The chemical problem at this site was how to cover a greasy patch with a polar rim. The target, a virulence factor from Clostridia, offered helices bearing L119, A123, M124 and Y156, interspersed with charged side chains such as K116, K122 and E152. A binder had to bury the former while accommodating the latter.

The target sequence was: MSNNSFRFSQKIVGQERKAIASVIAEALEGQVRYAGAPEFLYEIKDEKSAGSWTIDRDSVVHSPKISLNEIKTIRSVIDTLNVEGFSAEGTMTITLSLEGFSAISLENLNNMLASKETLIKKAMLIEGELVVLAENDEISFPFWNATLNADEVQTYITLAKQMAEQAKLHKRVL

The starting design, a helical minibinder of 68 residues, was: DEEEELDEEYDKALEEALEAAKDDVSEEEIQDALVEALDEVDEKFPSVSSSSRFARRARKLFKYILKV

The predicted pose of the binder on its target:
């Protein structure tokens, strides 16, 4: 995943996965495919991109890798789900590339999250722990409130990306 | 318009809160003061939607969150 791209996921509730998939497909002008066993995913292919959205057994919607320059696509999917009366539940996870992260960068990111904890939690209305997960050449921020408000989604993605970039700028522990 | 005035009041309130803070005030106290300053501005603009306020407040706070 490049530095200019991200993935995100959150659980969507209110109706069955097939209905969620249909609404996403409508927003993307794309096609739904039910993959069946072994994972029983619904897949939604966007005709304008190579990636697919998926919905797993737990109704967690996973975006494909999306460029930050294509944020309008995310906003359209979120807006359409919101207008159709769906709800998001729990937390949203935003996943970025670890490209350019050193052990120092990760330590700086964790230090930033700790030192700015009050501001981040109050600004983003987060009640959970500000813990990031790094594995498989990716870093995940799993603590955002799940939401179908497109402005909130874009705000979360922007902050996650900017914190990651800030952490990578410094070559020593801050 | 009303949203532009809101942005200007946010900027003014944040600058005043930072100037009121002294070097011996903890980071947590500064962070609380910044949020409280924005809350006071919000009381002056009750007609602006909560969704619009969330994004605008967040943009104003990013530079303080990202400050090392």
């Amino acid at each position: 995943m490049s530095n200019n791209s991200f993935r995100f996921s959150q659980k969507i509730v209110g109706q069955e996965r097939k209905a969620i998939a249909s609404v996403i497909a409508e927003a993307l002008e794309g096609q739904v495919r039910y993959a069946g066993a072994p994972e029983f995913l619904y897949e939604i292919k966007d005709e304008k991109s190579a990636g697919s959205w998926t919905i797993d057994r737990d109704s967690v919607v996973h975006s494909p890798k999306i460029s930050l320059n294509e944020i309008k696509t995310i906003r359209s999917v979120i807006d359409t789900l919101n207008v159709e009366g769906f709800s998001a539940e729990g937390t949203m996870t935003i996943t970025l590339s670890l490209e350019g992260f050193s052990a120092i960068s990760l330590e700086n990111l964790n230090n930033m999250l700790a030192s700015k904890e009050t501001l981040i939690k109050k600004a983003m209305l987060i009640e959970g722990e500000l813990v990031v997960l790094a594995e498989n050449d990716e870093i995940s921020f799993p603590f955002w409130n799940a939401t179908l408000n497109a402005d909130e989604v874009q705000t979360y993605i922007t902050l996650a990306k900017q914190m990651a970039e800030q952490a990578k700028l410094h070559k020593r522990v801050l | 318009d009303e949203e532009e005035e809101l942005d200007e009041e946010y900027d003014k309130a944040l600058e005043e809160a930072l100037e009121a803070a002294k070097d011996d005030v903890s980071e947590e106290e500064i962070q609380d003061a910044l949020v409280e300053a924005l809350d006071e501005v919000d009381e002056k603009f009750p007609s602006v939607s909560s969704s619009s306020r969330f994004a605008r407040r967040a943009r104003k706070l990013f530079k303080y969150i990202l400050k090392v």

The binder met the site with its second and third helices. Throughout, residues numbered above 100 belong to the target, and the rest to the binder. All structures and binding changes came from computational modelling, and none was measured.

The first round introduced E27I/E28R/F62N. E27 had grazed K116, E28 had rested on T118, and F62 had lain against T155, T158 and L159. The combination was predicted to destabilize the complex severely. I27, R28 and N62 only brushed S115, T118 and Q162, respectively. Losing the ring's nonpolar cover was a plausible cause, though the mutations could not be separated.

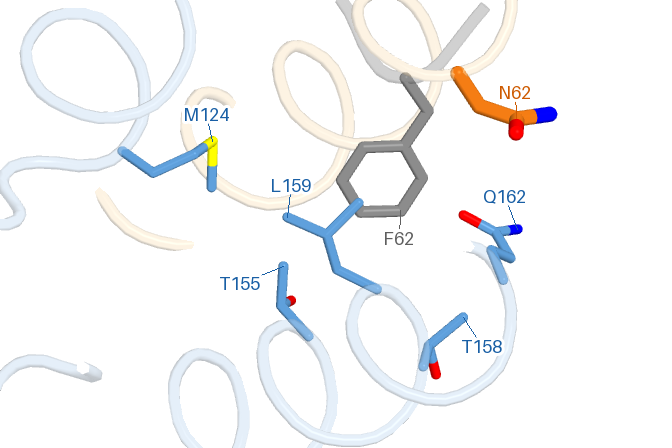
F62N is shown with the old side chain in gray, the new one in orange, and target residues including T155, T158 and L159 in blue. Throughout, dashed lines are the polar contacts of just the one model drawn; the text follows the consensus of the predictions, so the two can differ.

Next came K60M, at a third-helix lysine with no stable target contact. It ranked better and became the parent sequence. M60 made no stable contact either, but L34 and V35 now reached L119 and L38 reached A123, while the salt bridge from D32 to K122 disappeared. Any benefit was probably indirect, perhaps through the seating of the helices.

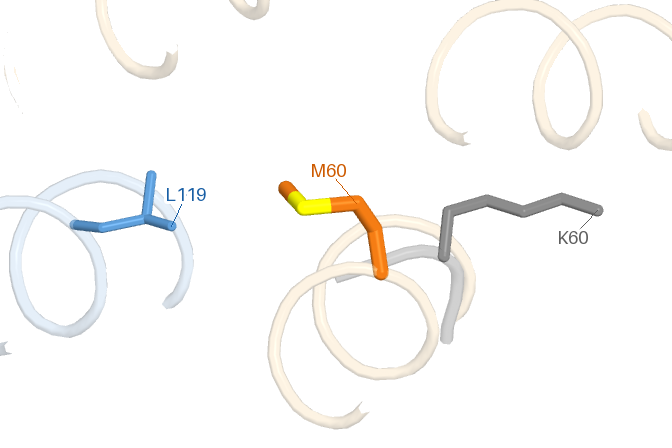
K60M is shown with target L119.

Round three tried E27D/F54L/F62E. In the parent sequence, E27 formed a salt bridge with K116, F54 sat among M124, L125, E152, T155 and Y156, and F62 leaned on Q162. These mutations were expected to hurt, and were dropped. D27 lost the bridge, L54 retained M124, E152 and Y156, and E62 stayed beside Q162. Any of these changes might have been costly.

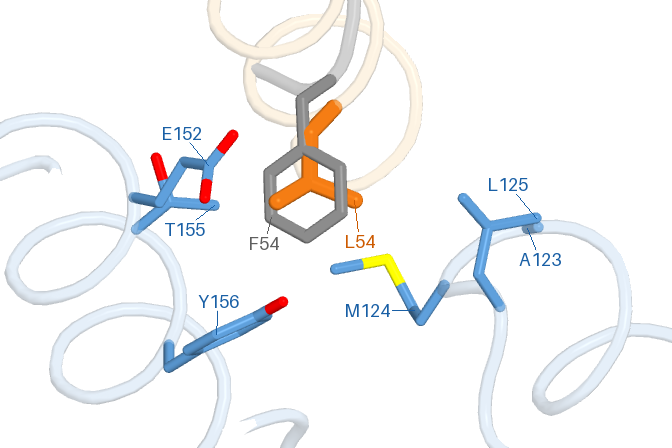
F54L is shown with target M124, L125, E152, T155 and Y156.

E27D/F54L/V68N altered the same salt bridge and aromatic ring, together with a terminal valine that had no lasting contact. This set was expected to enhance affinity, and all of it was carried forward. L54 nestled against M124, E152, T155 and Y156, N68 skimmed K116, and R57 hydrogen-bonded to the backbone of A123, as it had in round three. The contrast between those rounds suggested that F62E was harmful, V68N helpful, or both.

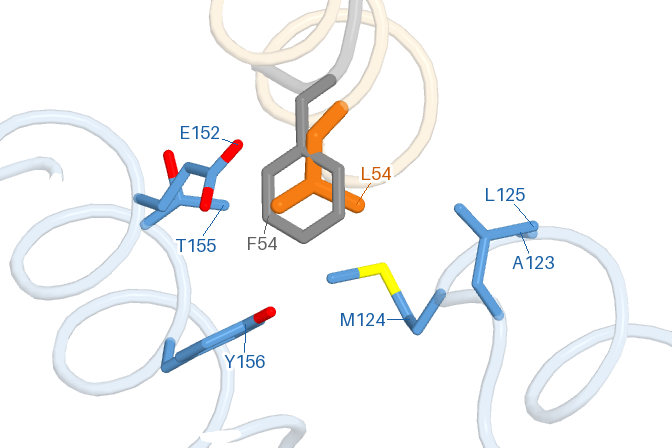
F54L is shown with target A123, M124, E152, T155 and Y156.

L54A then shortened the leucine lying among M124, E152, T155 and Y156. The variant ranked far worse. Alanine reached only M124, and because this mutation came alone, it offered good evidence that the pocket favored a sizeable side chain.

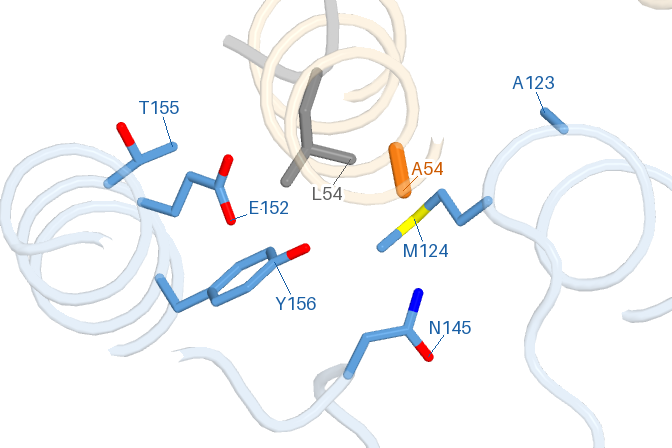
L54A is shown with target M124, E152, T155 and Y156.

Round six brought A20M/D32N/V35A. A20 had no steady contact, D32 grazed T118, and V35 touched L119 and K122. Predicted to stabilize the complex, this design became the parent sequence. N32 hydrogen-bonded to K122, A35 still touched that lysine, and M20 remained uninvolved at the interface. F62 and L66 also gained contact with Q166. A smaller residue at 35 may have eased the fit, but no mutation could yet claim the credit.

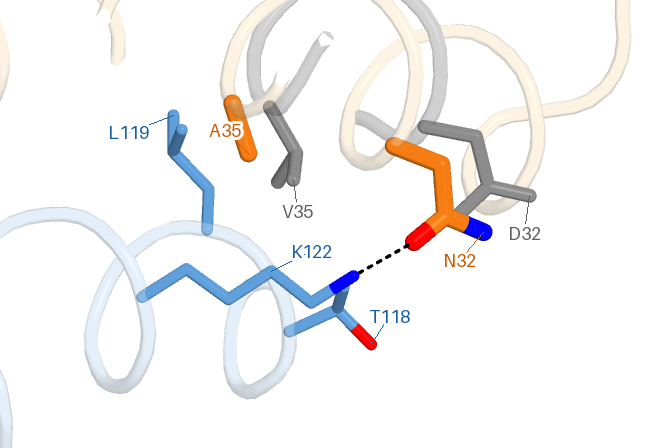
V35A and D32N are shown with target T118, L119 and K122.

L38M/R57Y/A58M addressed the middle of the site, where L38 touched A123, R57 hydrogen-bonded to the backbone of K122 and A123, and A58 lay against M124. A large reduction in affinity was predicted. M38 lost its contact, Y57 touched A123 without the hydrogen bonds, and M58 pressed on A123 and M124. The binder shifted, and Q31 lost its bond to S115. Crowding at 58 and the loss of arginine's hydrogen-bond donors were both reasonable suspects.

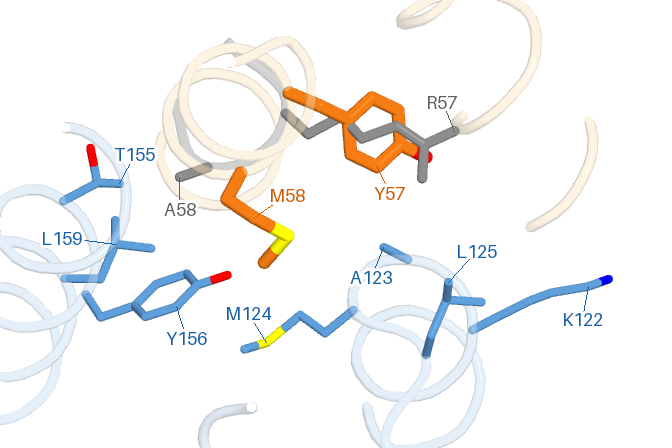
A58M and R57Y are shown with target K122, A123 and M124.

The following round combined Q31N/A35H/A55L. Q31 had hydrogen-bonded to the backbone of S115, T118 and L119, A35 had touched K122, and A55 had just reached T155. By the score, the result was much inferior. H35 still met K122 and L55 settled against T155, but N31 kept only the bond to S115. Asparagine, a methylene shorter, apparently lacked glutamine's reach, although the bulkier residues may also have interfered.

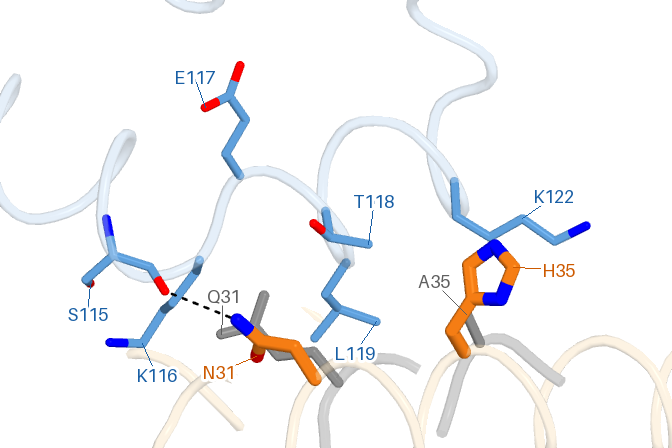
Q31N and A35H are shown with target S115, T118, L119 and K122.

L38V trimmed the leucine that rested on A123. The ranking hardly moved, and the parent sequence stayed. V38 no longer held the target, but L61 picked up A123, which may have compensated.

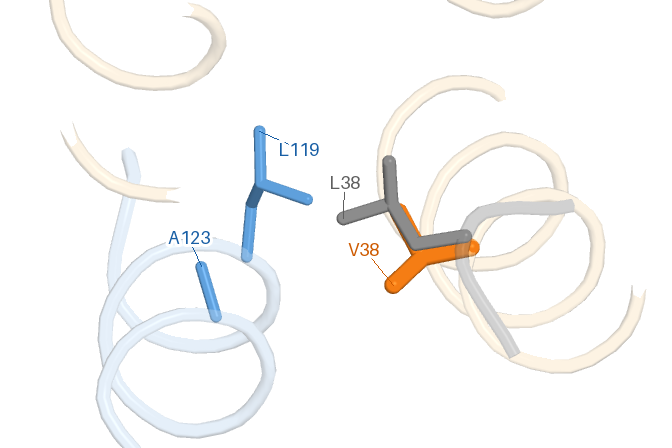
L38V is shown with target L119 and A123.

E28A removed a side chain hydrogen-bonded to T118. Predicted affinity was essentially unchanged, and the mutation was not kept. A28 lost the contact, while S50 gained a hydrogen bond to E152. The bond to T118 seemed dispensable, as bonds that compete with water often are.

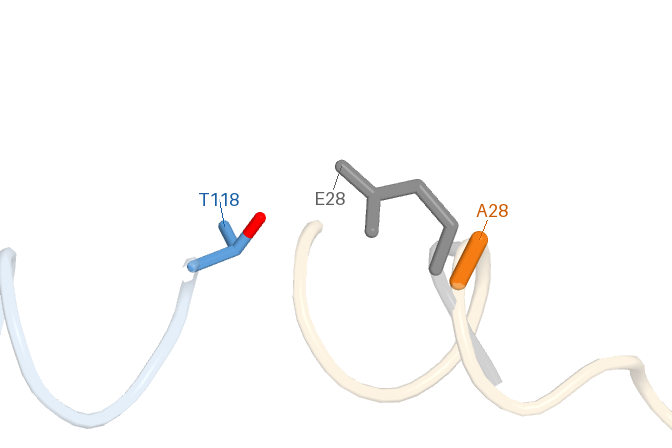
E28A is shown with target T118.

With N32D, the asparagine bonded to K122 reverted to aspartate. This was expected neither to help nor to hurt, so N32 remained. D32 merely brushed T118. The gain in round six therefore probably owed more to A20M, V35A or both.

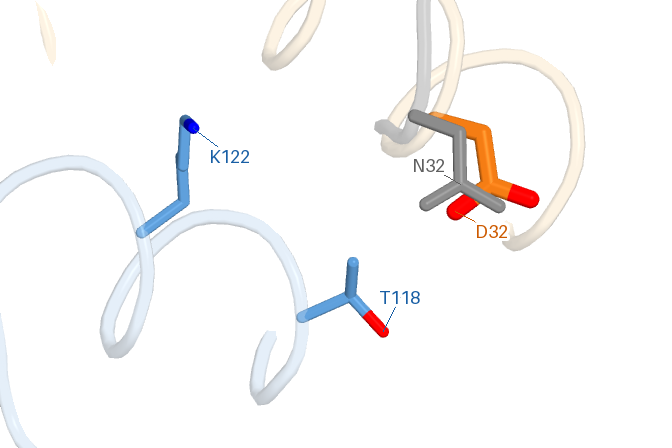
N32D is shown with target T118 and K122.

Round twelve made Q31R/N32Y/F62H, replacing the glutamine bonded to the target backbone, the asparagine bonded to K122, and the ring against Q162 and Q166. It was expected to hurt badly. Neither R31 nor Y32 held any stable contact, and H62 retained only Q162. Since the bond from N32 had appeared expendable, the loss of Q31's network was a likelier cause, though tyrosine's bulk or the histidine could have contributed.

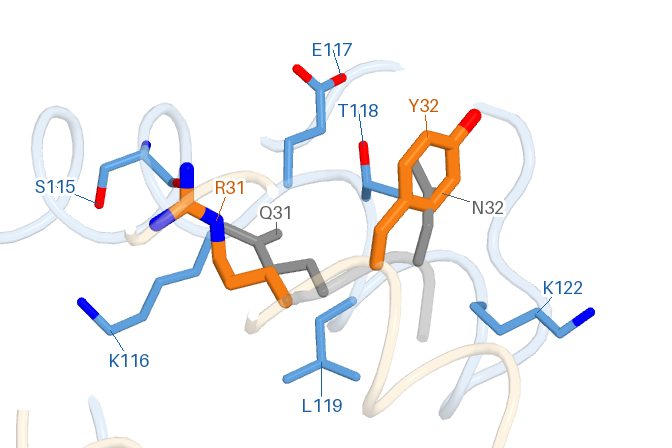
Q31R and N32Y are shown with target S115, T118, L119 and K122.

In Q31D/S50Y/A58I, the same glutamine changed along with S50, which grazed E152, and A58, which lay on M124. This design ranked far below the parent sequence. The model could not place it reliably, so there were no contacts to interpret. On chemical grounds, aspartate could not donate hydrogen bonds to backbone carbonyls, and isoleucine might have crowded M124.

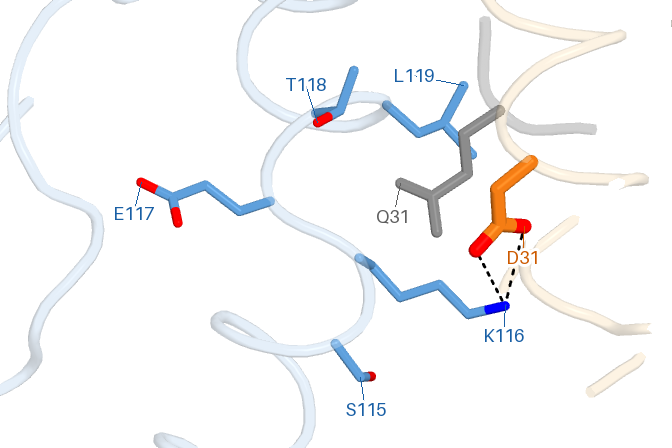
Q31D is shown with target S115, T118 and L119.

Then came E28N/S50K/L54H. E28 had bonded to T118, S50 had skimmed E152, and L54 had filled the pocket by M124 and Y156. The mutations were expected to reduce affinity. N28 and K50 preserved their predecessors' contacts, whereas H54 hydrogen-bonded to Y156 and lost M124, E152 and T155. One polar bond seemed a poor exchange for leucine's broad packing.

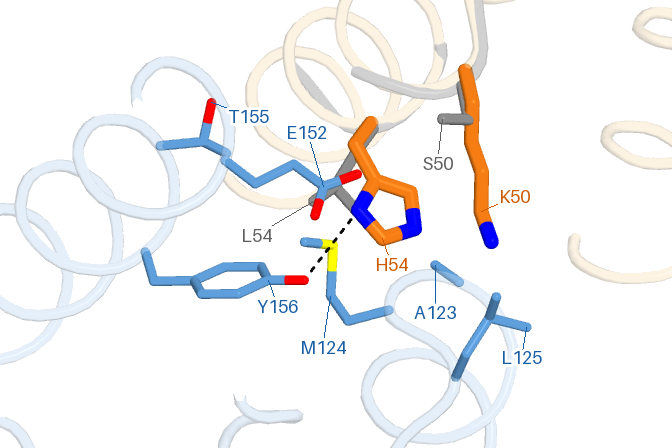
L54H and S50K are shown with target M124, E152, T155 and Y156.

L54A/A55M/L61V changed the pocket leucine, its neighbor just touching T155, and the leucine spanning L119, I120 and M124. The outcome was inferior by the score. A54 kept only M124 and V61 only L119, while M55 reached E152, T155 and Y156. The binder moved, and Q31 let go of T118. Methionine may have partly replaced the missing leucine, since the penalty was milder than for L54A alone.

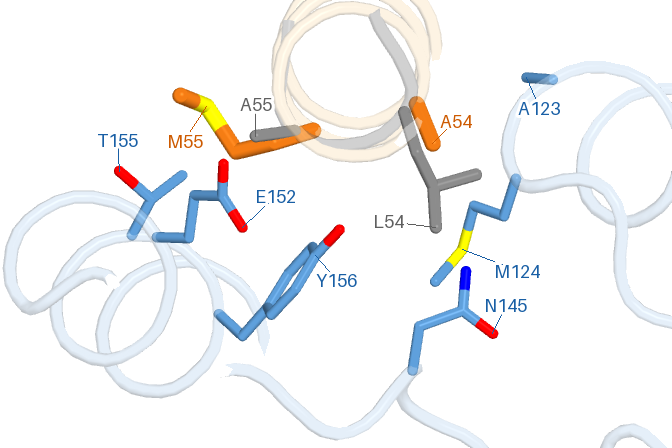
L54A and A55M are shown with target M124, E152, T155 and Y156, with the old binder overlaid on the new pose.

The best design was thus the one from round six, carrying A20M/E27D/D32N/V35A/F54L/K60M/V68N. It ranked far better than the start, and its interface was predicted with confidence.

Its sequence was: DEEEELDEEYDKALEEALEMAKDDVSDEEIQNALAEALDEVDEKFPSVSSSSRLARRARMLFKYILKN

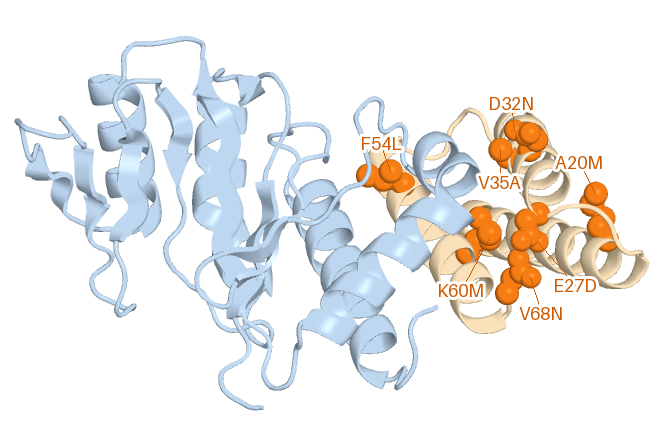
The whole final complex is shown with the target in pale blue, the binder in pale orange, and side chains that differ from the start as orange spheres.

What, then, did this target want from a binder? Most clearly, the predictions favored a substantial hydrophobic side chain at binder position 54, against M124 and Y156: leucine or phenylalanine served, whereas designs with alanine or histidine fell behind. They also favored glutamine at 31 and arginine at 57 for hydrogen bonding to the target backbone, a small residue at 58, leucine at 61 over the nonpolar patch, and phenylalanine at 62, although those positions were only ever changed alongside others. Alanine at 35 and methionines at 20 and 60, neither methionine in steady contact, accompanied predicted gains, while the individual contacts from 28, 32 and 38 mattered little. The changes to avoid, by these predictions, were emptying the pocket at 54, putting polar residues at 54 or 62, adding bulk at 58, and giving up the backbone hydrogen bonds of Q31 and R57.